The target is a ricin B lectin domain-containing protein from Actinokineospora auranticolor.

Target sequence: MTALAASPATAAVDPGWYHLRSTVRGTCVPNTVPTTLQGCGGTDTAWVVDTDGTTGYRISYDGQCLNSAQDKVWLSSCDTGTQYWDIQLTQSGTALKLTNVSGRVLSVSAAKVLTVKPTGAAEQSWTLVPL

Starting binder: NEISLEDALEIMETWYEILQIAYEAGEDSERHLRGLEKLFAKYNFDDLEEEEEDEPRRRLRRRYRRIKRRAKRLARRVRRRLRRR

Backbone model:
């Protein structure tokens, strides 16, 4: 047996319902389009988070998945192959970074629009708040 | 929490691009179309009365009209696909 460096790359998130809240803004991702951040609460900002344990996490509502293409975030069917997110703890240990299959990170623009950017941009820290 | 008129236009342009991405991907784009239509209802510059013309405001109106025309064309393509004909 070899010694392991216990450094979690992926946070363990129990399957269930969550609000996806921006740590910087304190607002949440709506499960309707357009996906600009809004006040957290009720079913309007609720998401199902689950995983198959190997591919990554799906973040879904009403049969549609949070997905991305280029720098845009959109809602797609949950069978495109790119709907998976790697969820990692930030350096604070209390917030999360969500990385898509292309290595870009869930972020917020100045206009409160969801986007994906390379790691290191300002607004890439999230909390999954259980319902 | 007021969004400036410039930010509102950026949001509309973003949603036009997202609707186009969904359409080109072959996705059922009805949800994205309804979302974009709600944005046009919420930020309807056609109903604003112009009392004094200035260049920045004229630019915003032209930008809005261009997005609206493009969105209407894309909406027709989306609706045609949804009809399955």
């Amino acid at each position: 047996m070899t010694a392991l460096a216990a450094s979690p790359a992926t946070a363990a998130v129990d399957p269930g319902w969550y609000h996806l809240r921006s740590t910087v803004r304190g607002t949440c991702v709506p499960n309707t389009v357009p996906t600009t951040l809004q006040g957290c609460g009720g079913t309007d900002t609720a998401w199902v988070v689950d995983t198959d344990g190997t591919t990554g996490y799906r973040i879904s509502y009403d049969g549609q998945c949070l997905n991305s293409a280029q720098d845009k975030v959109w809602l797609s069917s949950c069978d495109t192959g790119t709907q998976y997110w790697d969820i990692q703890l930030t350096q604070s240990g209390t917030a999360l970074k969500l990385t898509n299959v292309s290595g870009r990170v869930l972020s917020v623009s100045a206009a409160k629009v969801l986007t994906v950017k390379p790691t290191g941009a300002a607004e890439q820290s999230w909390t999954l708040v259980p319902l | 929490n007021e969004i400036s008129l410039e930010d509102a236009l950026e949001i509309m342009e973003t949603w036009y691009e997202i609707l186009q991405i969904a359409y080109e991907a072959g996705e059922d784009s009805e949800r994205h179309l309804r979302g974009l239509e709600k944005l046009f209802a919420k930020y309807n510059f056609d109903d604003l009365e112009e009392e004094e013309e200035d260049e920045p405001r004229r630019r915003l109106r032209r930008r809005y009209r261009r997005i609206k025309r493009r969105a209407k064309r894309l909406a027709r393509r989306v609706r045609r696909r949804l009809r399955r004909r």

All structures and binding effects here are computed estimates that would need confirming by experiment.

## Mutant 1

With I to L at position 11 and A to W at position 25, both in the binder's first helix, the design looked like a far worse binder in prediction than the start. I11 had rested against target T36, and A25 had grazed target W74. The mutant could not be placed reliably, so its contacts offered no explanation.

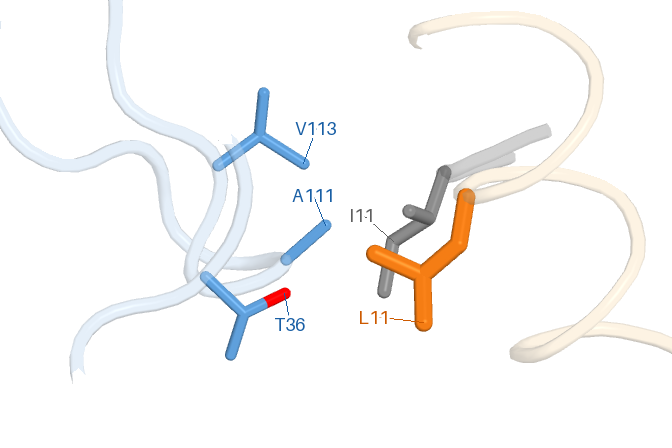
I to L at position 11 near target T36, A111 and V113, with the old side chain gray, the new one orange and target residues blue. In every panel, a dashed line is a polar contact in that particular model; a bond that most other predictions lack is treated as absent in the text.

## Mutant 2

A to M at position 25 with E to P at position 27 was a strongly affinity-reducing change in the model. Binder E27, in the loop between the first two helices, had hydrogen-bonded to target S77 and lain against target W74 and S76. A proline side chain cannot make such bonds, though no dependable complex emerged to test that explanation.

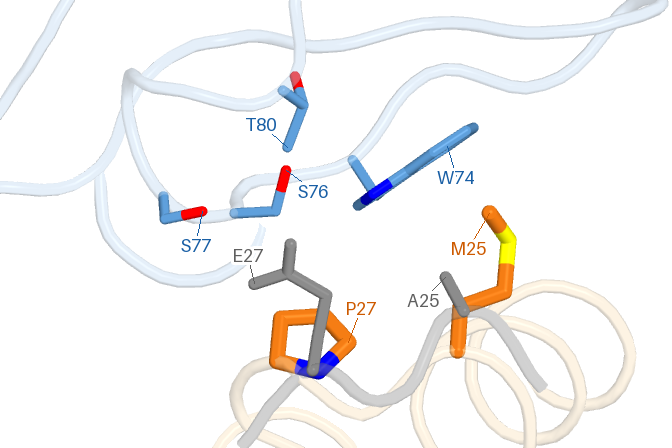
E to P at position 27 and A to M at position 25, near target W74, S76 and S77.

## Mutant 3

With N to D at position 1, W to K at position 15 and I to L at position 18, binding was expected to be far poorer. The binder's first residue had no lasting contact, but in its first helix W15 had covered target V33 and T35, and I18 had met target K72 and W74. Disturbing both patches may explain why no clear binding mode remained.

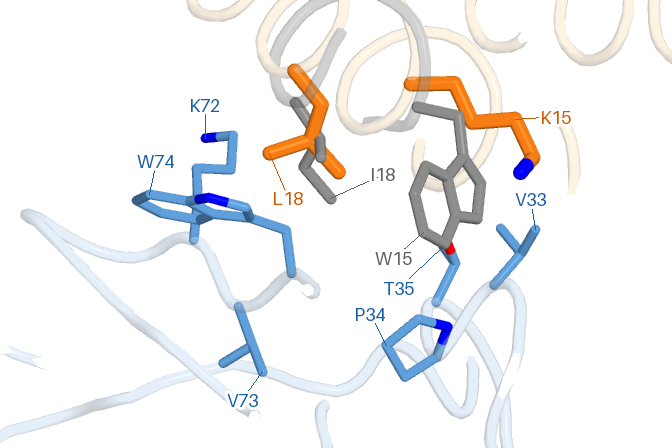
I to L at position 18 and W to K at position 15, near target V33, T35, K72 and W74.

## Mutant 4

The mutant with N to D at position 1, I to F at position 11 and E to S at position 27 was set against the running best, and its computed binding was far inferior. Its placement was uncertain. Phenylalanine may have crowded target T36, and serine may have been too short to reach target S77.

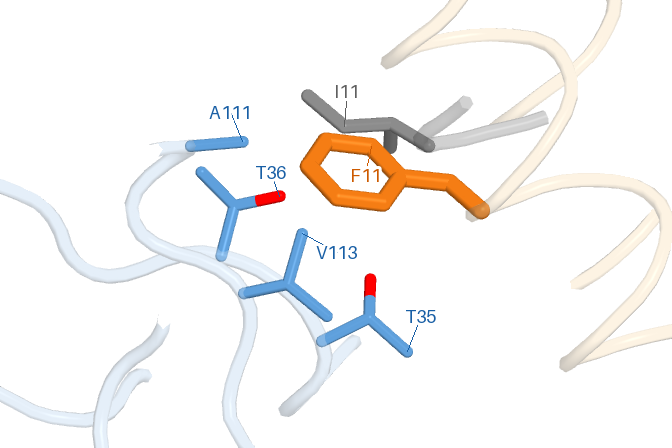
I to F at position 11, near target T35, T36, A111 and V113.

## Mutant 5

I to R at position 18 with E to T at position 27 seemed to diminish predicted affinity sharply. No trustworthy arrangement was found. Plausibly, a long, charged arginine suited the packing against target W74 poorly, especially beside the target's positive K72.

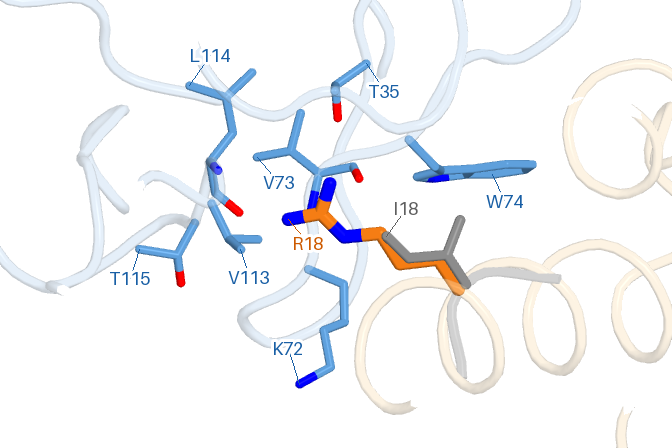
I to R at position 18, laid onto the earlier design's pose, near target K72, W74 and V113.

## Mutant 6

The mutant carrying W to S at position 15 and I to E at position 21 looked like a much weaker binder in the model. Binder I21, on the first helix, had nestled among target A69, K72 and W74. Both edits removed hydrophobic surface, a possible cause that the uncertain geometry left unconfirmed.

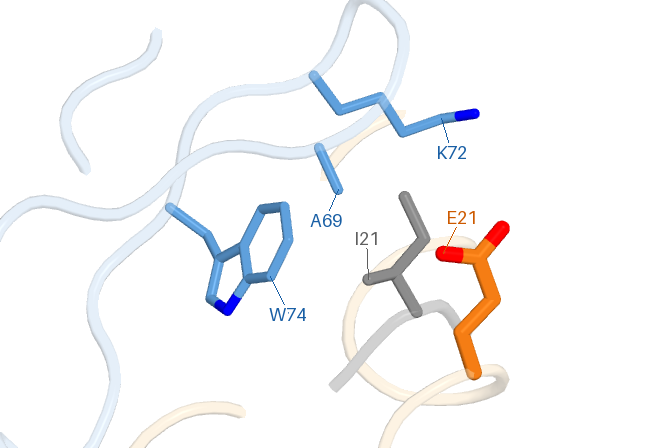
I to E at position 21, near target A69, K72 and W74.

## Mutant 7

Together, T to F at position 14, A to F at position 22 and R to I at position 31 greatly reduced computed affinity. On the binder's first helix, T14 had touched target V113 and A22 target W74, perhaps leaving little room for rings. Its second-helix R31 had made a salt bridge to target D62 and a hydrogen bond to target Q64, neither possible for isoleucine. The mutant had no convincing placement.

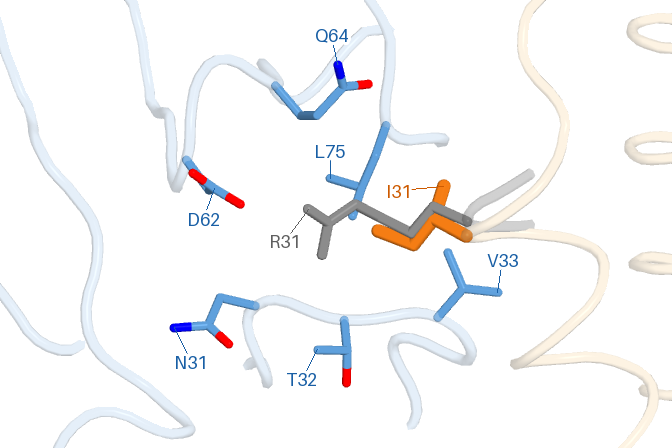
R to I at position 31, near target V33, D62 and Q64.

## Mutant 8

With E to T at position 27 and L to N at position 39, binding was predicted to be poorer. Binder T27 only brushed target S76, the hydrogen bonds to target S77 were gone, and binder A22 came off target W74. Position 39, in the second helix, made no steady contact either way, so the visible losses pointed to the loop. Since T27 still allowed a defined complex here, binder R18 had probably added to the damage in mutant 5.

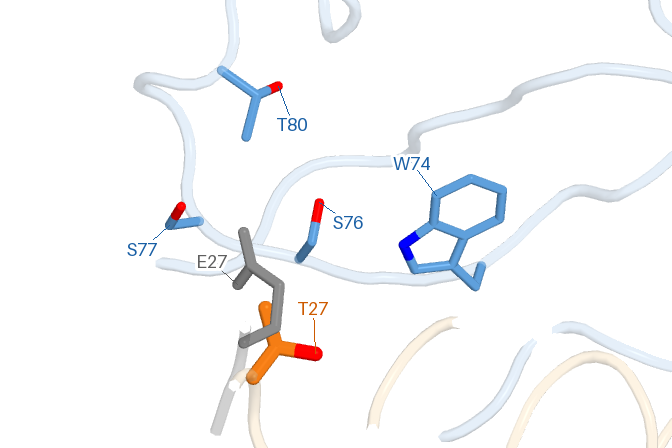
E to T at position 27, near target W74, S76 and S77.

## Mutant 9

When R to I at position 31 with G to Y at position 35 was compared with the running best, modelled binding was far inferior. Binder G35, in the second helix, had just reached target V33. Tyrosine may have overfilled that gap while isoleucine gave up R31's polar bonds, but the complex was too uncertain to tell.

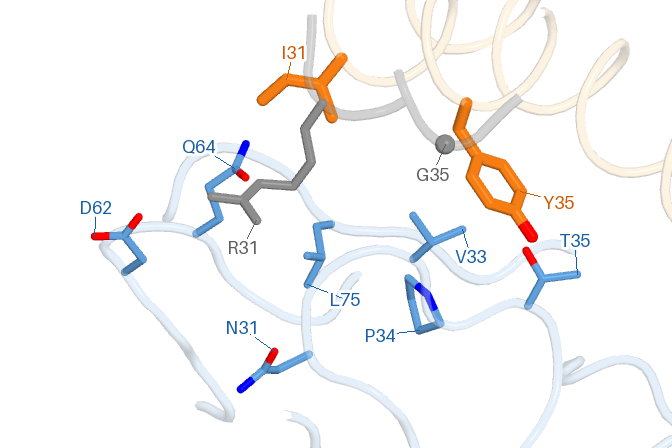
R to I at position 31 and G to Y at position 35, near target V33, D62 and Q64.

## Mutant 10

W to T at position 15 with G to A at position 35 seemed to enhance predicted affinity. The new methyl of binder A35 settled on target V33, while T15 gave up the tryptophan's contacts and only skimmed target P34. Binder I11 shifted from target T36 to P34, and binder H32 stopped packing against target L75. Alanine may have filled a small gap and steadied the helix, though neither edit was tested alone. Both were carried forward in the new running best.

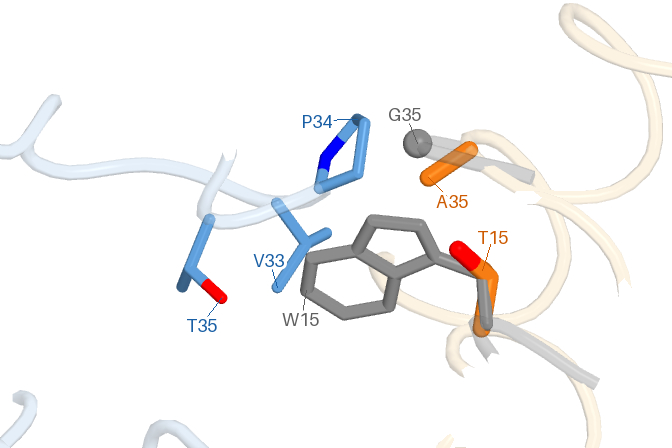
W to T at position 15 and G to A at position 35, near target V33, P34 and T35.

## Mutant 11

With E to W at position 10 and R to F at position 31, the design looked like a far worse binder in prediction than the new running best. Binder E10, on the first helix, had hydrogen-bonded to target S109 and touched target A111, while binder R31 lay against target Q64. Aromatic rings may suit those polar partners badly; no reliable complex was obtained.

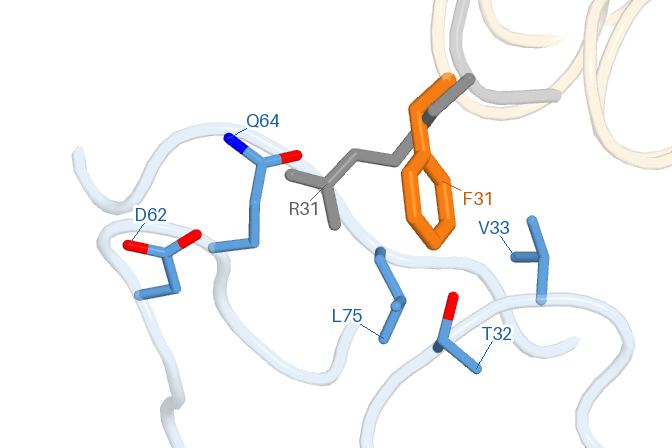
R to F at position 31, laid onto the earlier design's pose, near target V33, D62 and Q64.

## Mutant 12

E to D at position 17 with A to W at position 25 was computed to be an affinity-reducing change. Binder D17, on the first helix, kept the salt bridge to target K72, and W25 reached target W74 and T80. However, binder I11 slid back from target P34 to T36, binder T14 and T15 engaged target T35, and binder E10 lost its bond to target S109. The helix seemingly shifted, perhaps to accommodate the shorter acid.

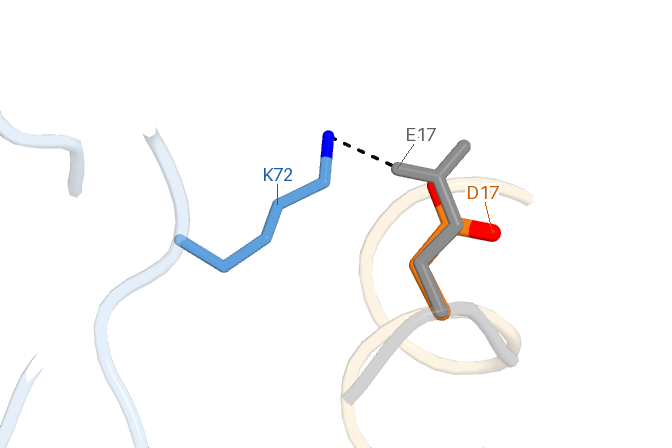
E to D at position 17, beside target K72.

## Mutant 13

With E to Q at position 10, E to I at position 17 and I to L at position 21, binding was expected to be much poorer. Isoleucine could not keep binder E17's salt bridge to target K72, and the other edits altered the charge beside target S109 and the shape against target W74. Without a credible placement, these effects could not be separated.

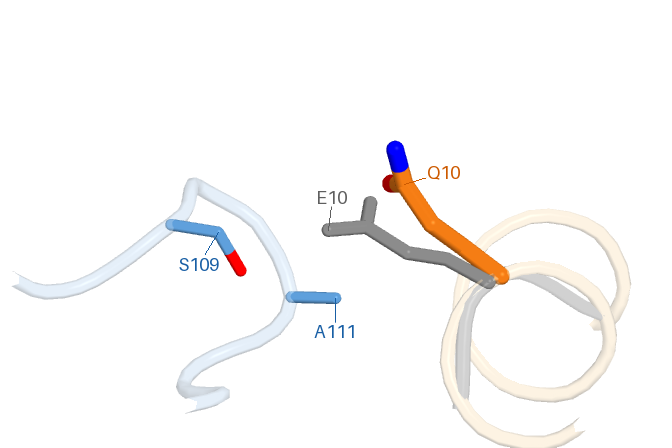
E to Q at position 10, laid onto the earlier design's pose, near target S109 and A111.

## Mutant 14

I to L at position 11 and A to W at position 25 were tried again, now on the running best from mutant 10, and predicted binding was far inferior. Binder W25 lay across target A69, W74 and T80. But where I11 had fitted against target P34 and V113, L11 only grazed target T35 and T36, and binder E10 lost its bond to target S109. Isoleucine's branching close to the backbone probably mattered here.

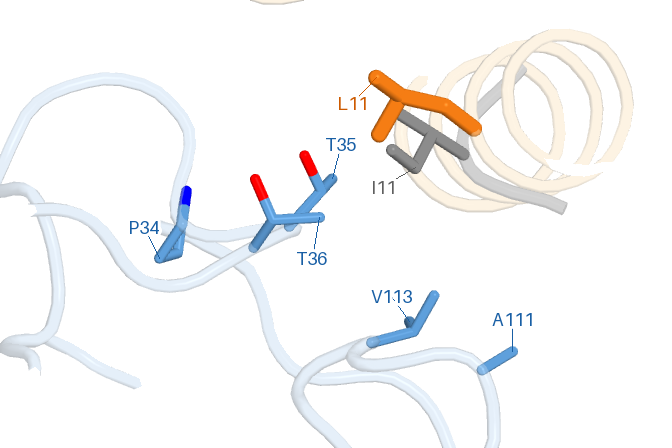
I to L at position 11, near target P34, T35, T36 and V113.

## Mutant 15

T to D at position 14, E to D at position 17 and A to W at position 25 seemed to diminish modelled affinity greatly. Binder D14 stayed on target V113 and joined D17 in pairing with target K72, but binder I11 left target P34 and binder H32 left target V33. Only D14 distinguished this mutant from mutant 12, so it appeared harmful despite the extra salt bridge, perhaps because partly burying a charge is costly.

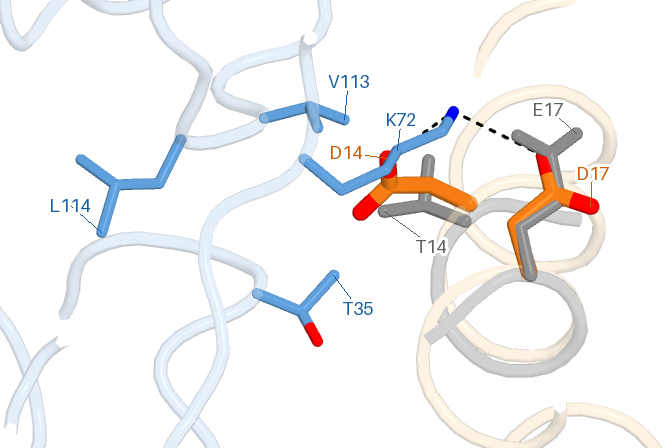
T to D at position 14 and E to D at position 17, near target K72 and V113.

## Mutant 16

The mutant with T to E at position 14 and A to R at position 25 looked like a far worse binder in the calculation. Binder E14 traded target V113 for a salt bridge to target K72, while R25 lay on target W74 and hydrogen-bonded to target T82. Binder E10 lost its bond to target S109, and binder I21 and A22 came off target A69 and W74, respectively. The new polar contacts apparently did not repay those losses.

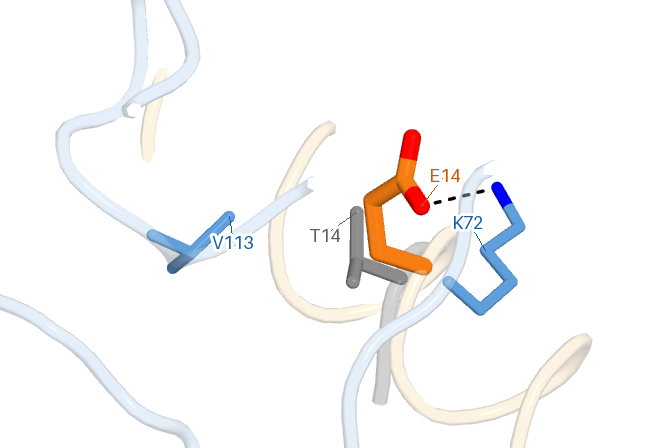
T to E at position 14, near target K72 and V113.

## Mutant 17

E to G at position 2, A to N at position 22 and A to W at position 25 together made a predicted affinity-enhancing change. Where A25 had grazed target W74, the broad ring of W25 spread over target A69, W74, T80 and T82. Binder N22 only brushed target W74 and S76, and position 2, in the terminal loop, still had no steady contact. Binder H32 gained target W74 and binder R31 gained target V33, while binder E27 moved from target W74 to S76 and binder I21 left target A69.

Every earlier W25 mutant had fared worse, so any benefit from the ring presumably depended on its companion edits. All three edits were kept.

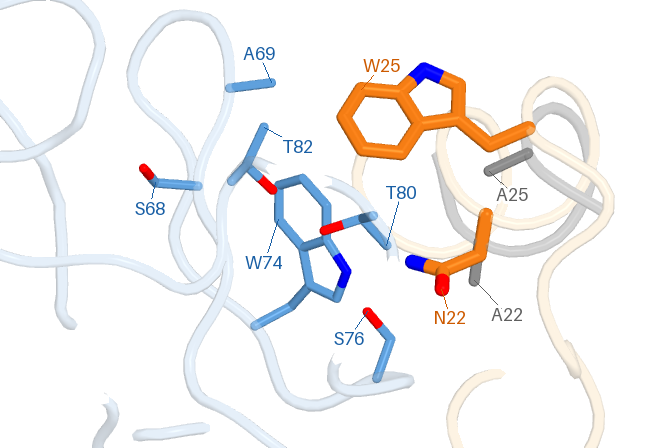
A to W at position 25 and A to N at position 22, near target A69, W74, S76, T80 and T82.

## The final design

Mutant 17 was the overall best, with a confidently modelled interface and predicted binding far better than the start's.

Final binder: NGISLEDALEIMETTYEILQINYEWGEDSERHLRALEKLFAKYNFDDLEEEEEDEPRRRLRRRYRRIKRRAKRLARRVRRRLRRR

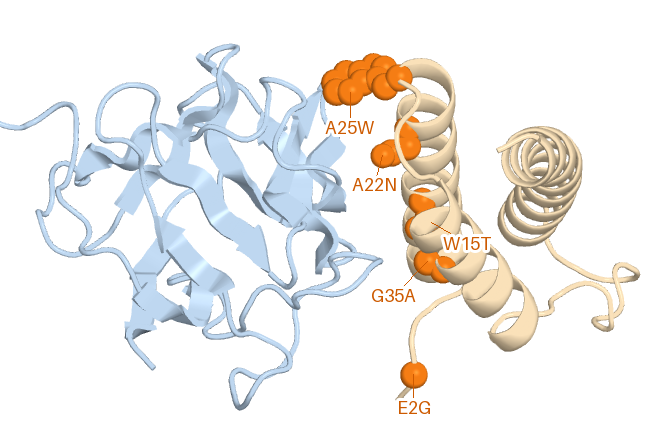
The final complex, with the target pale blue, the binder pale orange and side chains that differ from the start as orange spheres.

The predictions favor hydrophobic packing around target W74, supplied by binder I18, I21 and W25 with help from H32, although W25 succeeded only alongside N22 and G2. They favor isoleucine at binder position 11 against target P34, uncharged threonine at 14 against target V113, and the small pair T15 and A35 near target P34 and V33. Glutamates at binder positions 10, 17 and 27 supply the polar links to target S109, K72 and S77, respectively.

They disfavor acids at binder position 14, leucine or phenylalanine at 11, shortened side chains at 17 or 27, charges at 18 or 21, hydrophobic replacements for R31 and a large ring at 35. Most of those edits came in combinations, so their individual costs remain inferred.